Mutating a nanobody against a Reichenbachiella endonuclease

The target is an endonuclease from Reichenbachiella sp. 5M10, possibly a single domain of the full protein. Its binding site combines one face of a helix, a neighboring strand and nearby loops, including the end of the chain.

Target sequence: MTLGYRILARNYRYKRAEIDMIVSTEDLLLFVEVKYRKSERYGHPEAFVSPNQQSLILSAAAHYLEETRWPKAIRFDVFSVNAENKITHFEDAFH

Starting nanobody (VHH): DVQLQASGGGSVQAGGSLRLSCVASQNISNFYIMGWYRQVPGSQRERVALIMASSINYAGSVEGRFTISRDNAKNSIYLQMNNLKPEDSAVYYCRAWGRSSYWGQGTQVTVSS

Folding the sequences together gives this model.
Amino acid sequence: MTLGYRILARNYRYKRAEIDMIVSTEDLLLFVEVKYRKSERYGHPEAFVSPNQQSLILSAAAHYLEETRWPKAIRFDVFSVNAENKITHFEDAFH
Amino acid sequence: DVQLQASGGGSVQAGGSLRLSCVASQNISNFYIMGWYRQVPGSQRERVALIMASSINYAGSVEGRFTISRDNAKNSIYLQMNNLKPEDSAVYYCRAWGRSSYWGQGTQVTVSS
Repeated sequence: MTLGYRILARNYRYKRAEIDMIVSTEDLLLFVEVKYRKSERYGHPEAFVSPNQQSLILSAAAHYLEETRWPKAIRFDVFSVNAENKITHFEDAFH
Repeated sequence: DVQLQASGGGSVQAGGSLRLSCVASQNISNFYIMGWYRQVPGSQRERVALIMASSINYAGSVEGRFTISRDNAKNSIYLQMNNLKPEDSAVYYCRAWGRSSYWGQGTQVTVSS
């Protein structure tokens, strides 16, 4: 399922952290968390990823950036997937 | 177009303290990740501490001794280094990721035993 991105890694692991997908365009590297939700209640993007999970994701992303020496823009996104496989893409989901 | 200027390095005896500063030429709320790396001659730069809005990550070797902090009003991050050890001697670099990747100039930290 390429949404106009190249998939660089799936289930990227570093110590206790995992990033669900790492994808890129030519100029942007995306660290993506995928959340499966019943669509009863939609919260803010920050509510999908706890502060502890954000810290773990940050650590894994930093490791990936160090390994690849990525020189361009980065962003952290969330894809929300409901029971009918409908994807809602939250760009710039947490800082 | 972004400039990061690191300062505050120097010489100190083991057990001492130093505080590093990194001033950005733009609003630091525009960055996803900022932090500090260090390098000894002959080695690659290694992560020391990273900060984003609500999250902080430390290298294990500095946890409990170093504190990273951020002051958006001064467009700055800081590294308070306490209980310094000779193995902390290195050139320290400020780094930021946002719409690009940026490095600051290094500042030398030397810890004598």

Residues are numbered sequentially along each chain, without an antibody numbering scheme. All structures and outcomes here come from computational prediction, and none has been confirmed by experiment.

The target's helix supplies L58 and L65, and its strand I74 and F76, making a hydrophobic surface with charged residues such as E66 and D92 nearby. The starting binder meets it with all three variable loops, notably Y32 and I33 of CDR1, M52 of CDR2, and W97 and G98 of CDR3, helped by framework residues Y37 and L50. Each mutant is built on and compared with the template, meaning the best design so far.

S101->R, in CDR3, leaves predicted binding about the same. The serine only grazes the target's W70, P71 and K72, whereas the arginine lies against P71. Its long aliphatic stem can rest on a proline ring, but the closer contact brings no net benefit, and the starting design remains the template.

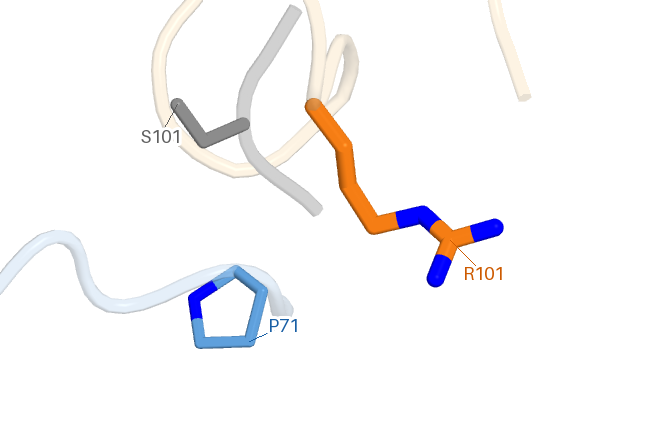
S101->R beside target P71, with the old binder overlaid on the new pose, the old side chain gray, the new one orange and the target's residue blue. Each close-up shows one of several predicted models, with close polar atoms joined by dashes; a bond that most other predictions lack is treated as absent in the text.

A53->G, in CDR2, is predicted to stabilize the complex. Both residues merely brush the target's H95, and the new contacts appear elsewhere: binder M52 now reaches target F76, and binder N57 settles against target L58. A small adjustment of the loop may let these neighbors fit the hydrophobic surface more closely. This mutant becomes the template.

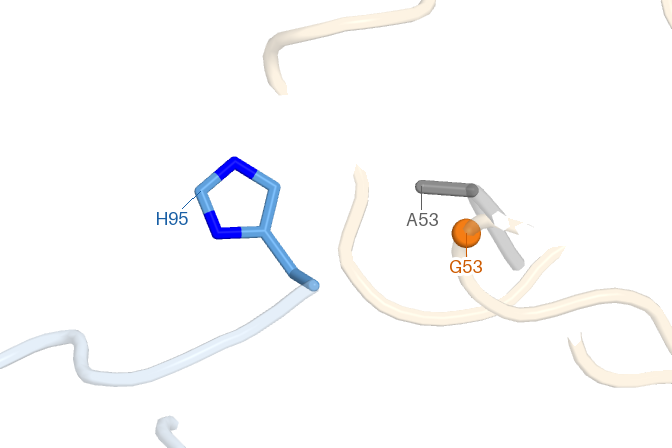
A53->G, shown with target H95.

S100->G, in CDR3, gives a better predicted binder. The serine's hydrogen bond to the backbone of target P71 disappears, and the glycine sits lightly beside P71, K72 and A73. The contacts alone do not explain the gain; perhaps backbone freedom or the absence of a side chain is worth more here than the bond. The mutation is carried forward.

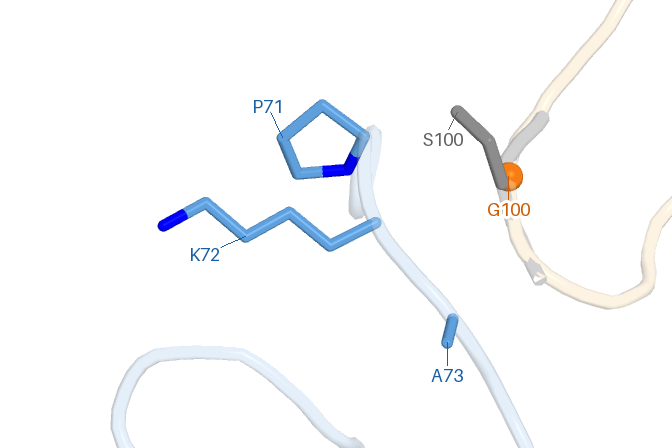
S100->G beside target P71, K72 and A73.

S54->D, in CDR2, makes no appreciable difference to the score. Neither serine nor aspartate holds a steady contact with the target, so the added negative charge has no evident partner to attract or repel. The template keeps its serine.

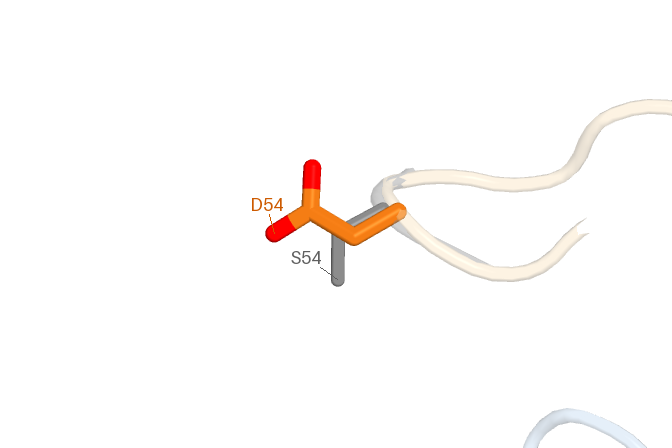
S54->D, with no target residue close enough to be drawn.

M52->S, in CDR2, is predicted to diminish binding. Methionine lies against both L58 and F76 of the target, while serine keeps only L58, and the packing between the binder's S55 and the target's S55 is also lost. A short polar side chain probably cannot replace methionine's flexible, hydrophobic reach from helix to strand. M52 stays.

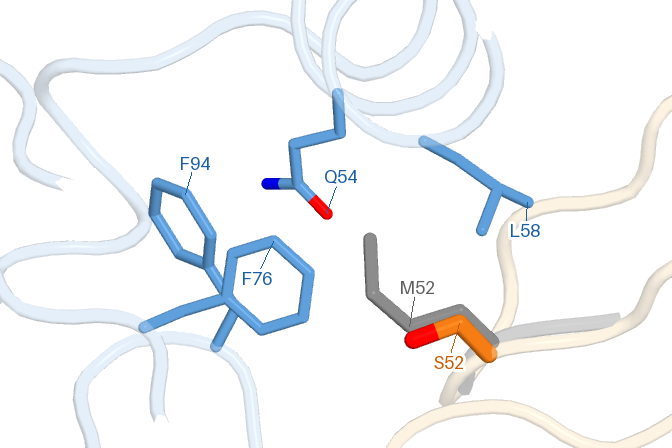
M52->S among target Q54, L58, F76 and F94.

The CDR3 mutant S101->L is inferior by the score. In this template the serine already rests on target P71, and leucine does the same. Over in CDR2, binder S55 trades its packing on target S55 for a hydrogen bond to target Q54. These shifts offer no clear cause for the decline, and the mutation is dropped.

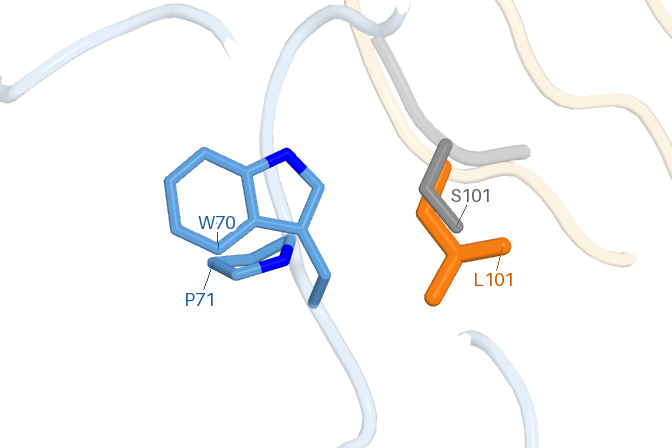
S101->L next to target W70 and P71.

With N30->S, in CDR1, predicted binding is essentially unchanged. The asparagine has only a glancing contact with target H95, and the shorter serine has no lasting contact at all. That touch on the target's last residue seems to contribute little. The template is unaltered.

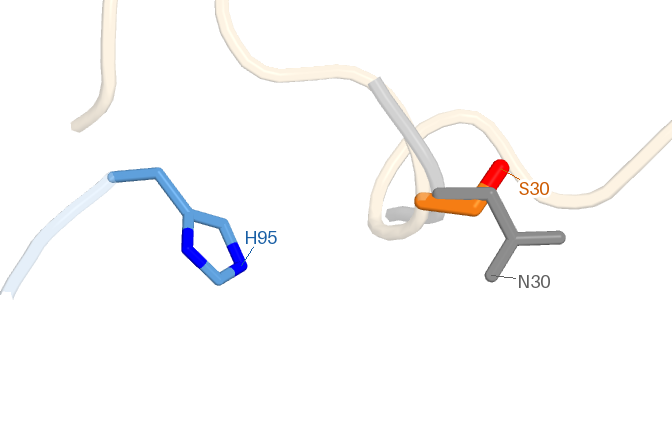
N30->S, shown with target H95.

S29->Q, also in CDR1, scores about level with the template. A backbone hydrogen bond with target H95 gives way to a faint contact with the same residue. Chain ends are often mobile and exposed to water, which may be why this bond can go at no apparent cost. The mutation is not kept.

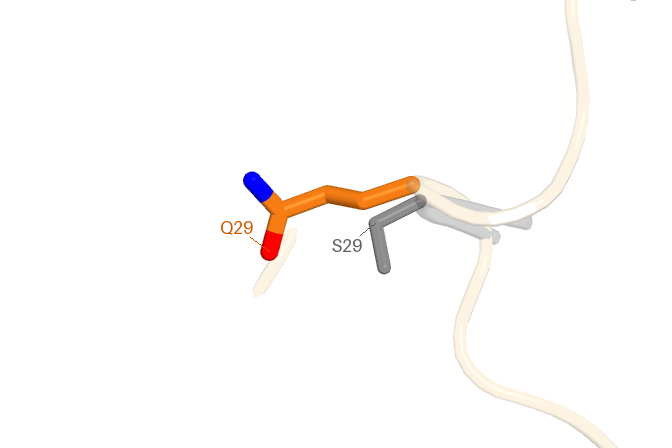
S29->Q, with no target residue near enough to appear.

I33->Y, in CDR1, is predicted to destabilize the complex severely. The isoleucine nestles against target L58, I74 and F76, bridging helix and strand. With tyrosine, the binder can no longer be placed reliably, so there are no new contacts to interpret. A likely reason is that the large ring and its hydroxyl do not fit a space suited to a compact hydrocarbon. I33 is retained.

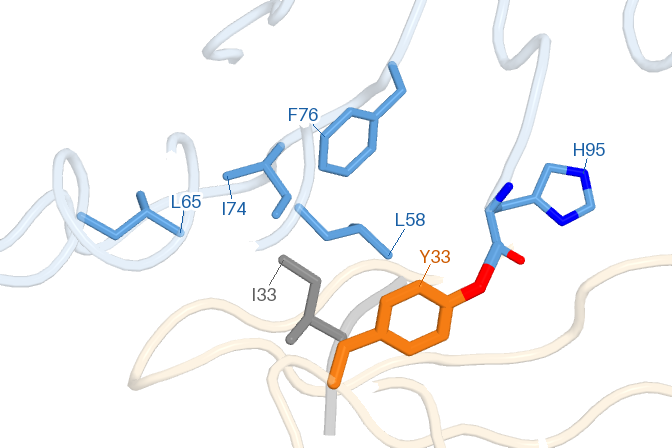
I33->Y with target L58, L65, I74, F76 and H95.

I33->K, at the same position, yields a far poorer predicted binder. Again the packing on target L58, I74 and F76 is replaced by an uncertain arrangement. Lysine would bring a charge among nonpolar side chains, where shedding its water is costly. Together with the tyrosine result, this suggests that both shape and hydrophobicity matter, and the template keeps isoleucine.

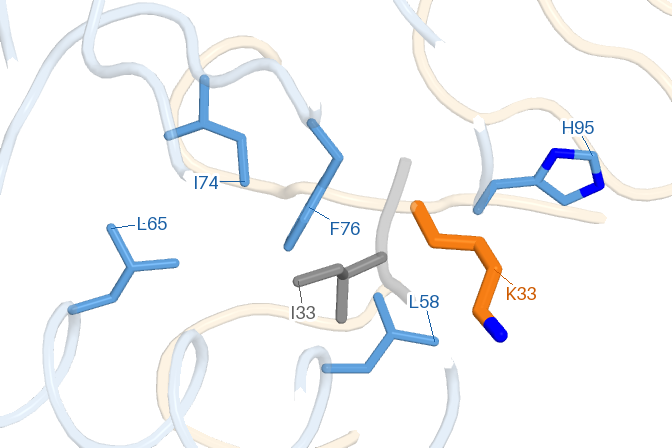
I33->K with target L58, L65, I74, F76 and H95.

Y32->Q, in CDR1, is predicted to boost binding. Tyrosine spreads over target I74, R75, F76, D92 and H95 and hydrogen-bonds to D92. Glutamine keeps just the packing on I74 and the bond to D92, so a wider footprint is not always favored. Its slimmer, flexible amide may satisfy the aspartate with less crowding beside the strand. The template now carries Q32.

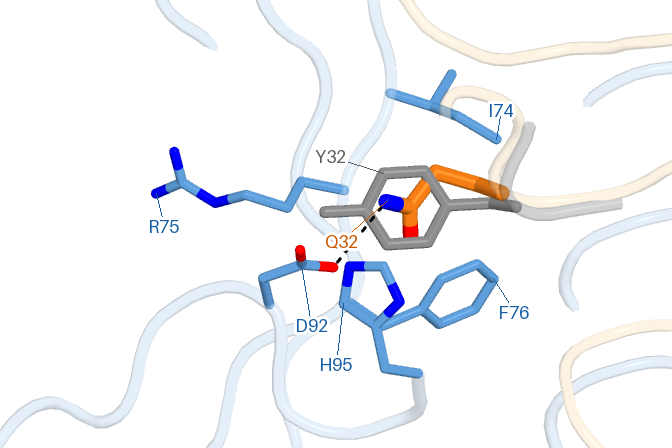
Y32->Q among target I74, R75, F76, D92 and H95.

G100->M, in CDR3, is predicted to destabilize the complex. Glycine skims target P71, K72 and A73; methionine, despite its length, only skims P71 and K72, and the binder's S101 loses its packing on P71. Since glycine also outperformed serine, this part of the loop seems to sit best without a side chain. G100 stays.

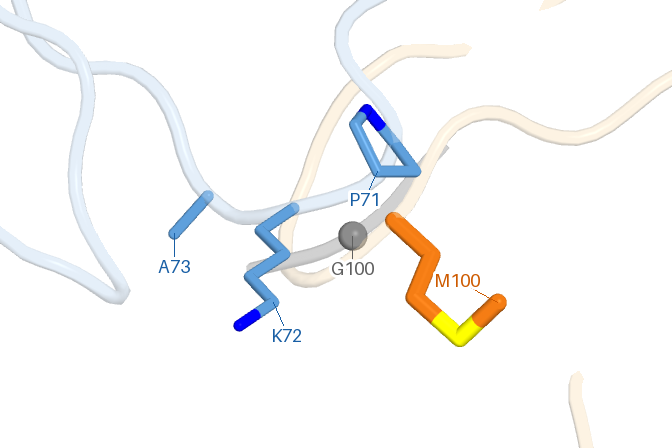
G100->M beside target P71, K72 and A73.

G53->Y, in CDR2, is neither superior nor inferior by the score. Where glycine just reaches target F94, tyrosine lies against F94 and H95 and forms a hydrogen bond to D92. There is evidently room for a ring, so small size alone cannot explain glycine's advantage over alanine. The new contacts may offset a loss of backbone freedom. The template retains glycine.

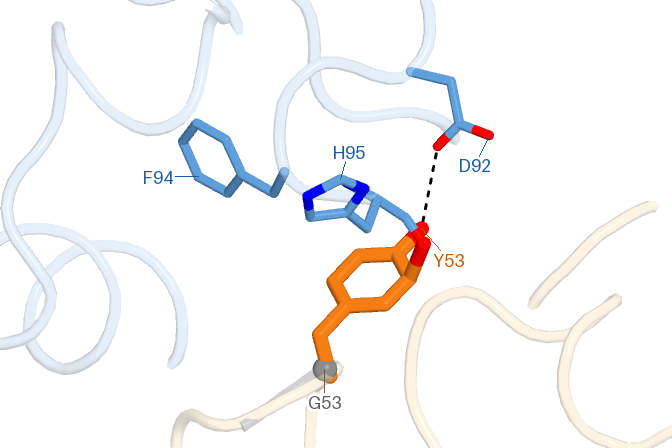
G53->Y with target D92, F94 and H95.

G98->N, in CDR3, is predicted to diminish binding sharply. The glycine's backbone hydrogen-bonds to the backbone of target I74, whereas the asparagine mutant has no dependable placement on the target. Pairing two main chains requires a close approach and particular backbone angles, and a side chain may obstruct either. The mutation is discarded.

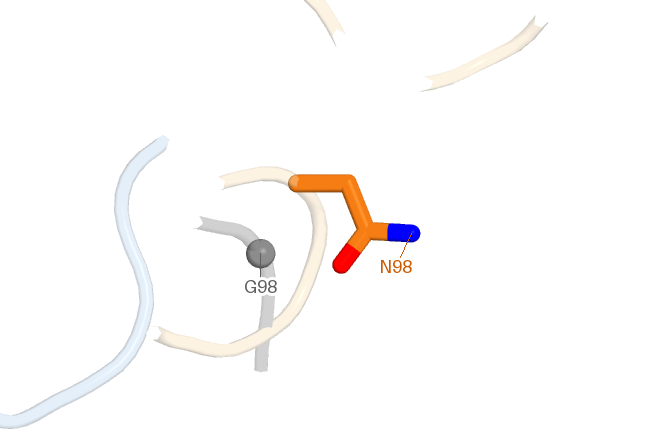
G98->N, with no target residue close enough to be shown.

S101->L, tried again in the CDR3 of a template that now includes Q32, gives a poorer predicted binder. Here serine both rests on target P71 and shares a backbone-to-backbone hydrogen bond with it, while leucine only grazes W70 and P71. Binder S55 again gains a hydrogen bond to target Q54. Arginine was tolerated in the starting design, so leucine's branched, nonpolar character may matter more than its bulk, though the templates differ. S101 remains.

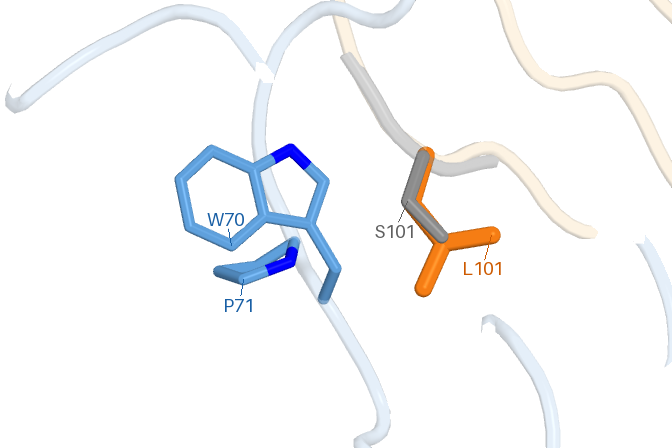
S101->L, shown with target W70 and P71.

S55->G, in the binder's CDR2, is superior by the score. The serine presses against target Q54 and S55, while glycine makes only light contact with target P51, Q54, S55 and L58. Other binder residues gain: Q32 hydrogen-bonds to the backbone of target F76, M52 reaches target I57, and S54 meets target P51. Removing the side chain plausibly lets the loop seat more closely on the helix. This mutant becomes the template.

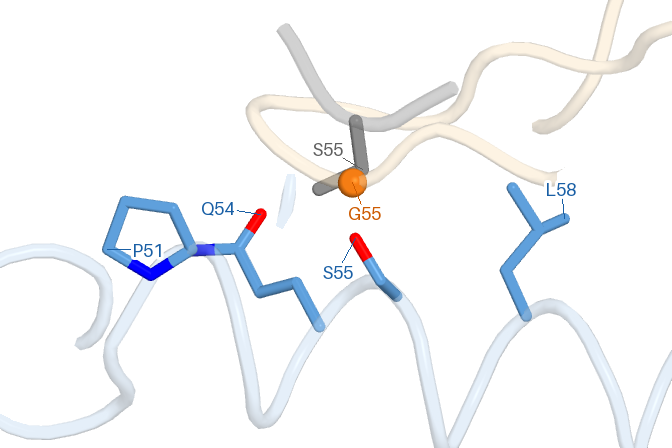
Binder S55->G beside target P51, Q54, S55 and L58.

The best design overall is Y32->Q + A53->G + S55->G + S100->G. It is a far better predicted binder than the starting nanobody, and its interface is modelled with confidence.

Final sequence: DVQLQASGGGSVQAGGSLRLSCVASQNISNFQIMGWYRQVPGSQRERVALIMGSGINYAGSVEGRFTISRDNAKNSIYLQMNNLKPEDSAVYYCRAWGRGSYWGQGTQVTVSS

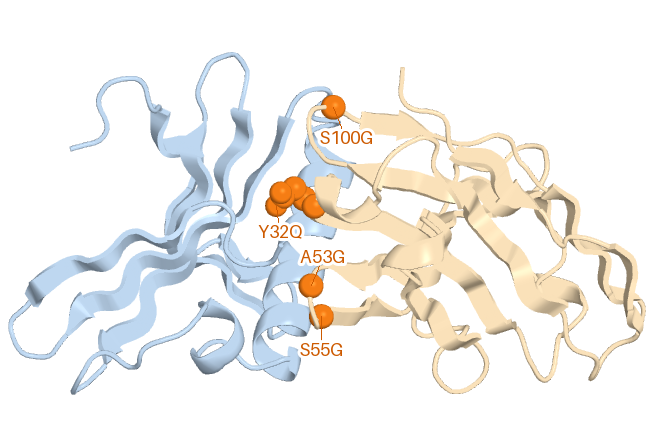
The whole final complex, with the target pale blue, the binder pale orange and the side chains that differ from the start as orange spheres.

The predictions favor a binder that covers the hydrophobic surface between the target's helix and strand with well-fitted nonpolar side chains. Binder position 33 calls for a compact one, with isoleucine against target L58, I74 and F76. Position 52 suits a longer one, with methionine reaching target Q54, I57, L58, F76 and F94. Binder L50 on target L58 and binder W97 on target L65 and I74 extend this cover, although neither was mutated.

Polar contacts surround that center. The favored design keeps glycine at binder position 98 for backbone pairing with target I74, glutamine at 32 to bond with target D92 and the F76 backbone, and serine at 101 against target P71. In the final model, target E66 also takes a hydrogen bond from binder Y37 and a salt bridge from binder R47, and binder I56 and N57 lie along the helix, but the contributions of these residues are untested.

At binder positions 53, 55 and 100 the predictions favor glycine, probably because it lets the loops settle, although tyrosine does about as well at 53. The substitutions tried at 29, 30 and 54 make little difference. The changes most to avoid are tyrosine or lysine at 33 and asparagine at 98, followed by serine at 52, methionine at 100 and leucine at 101.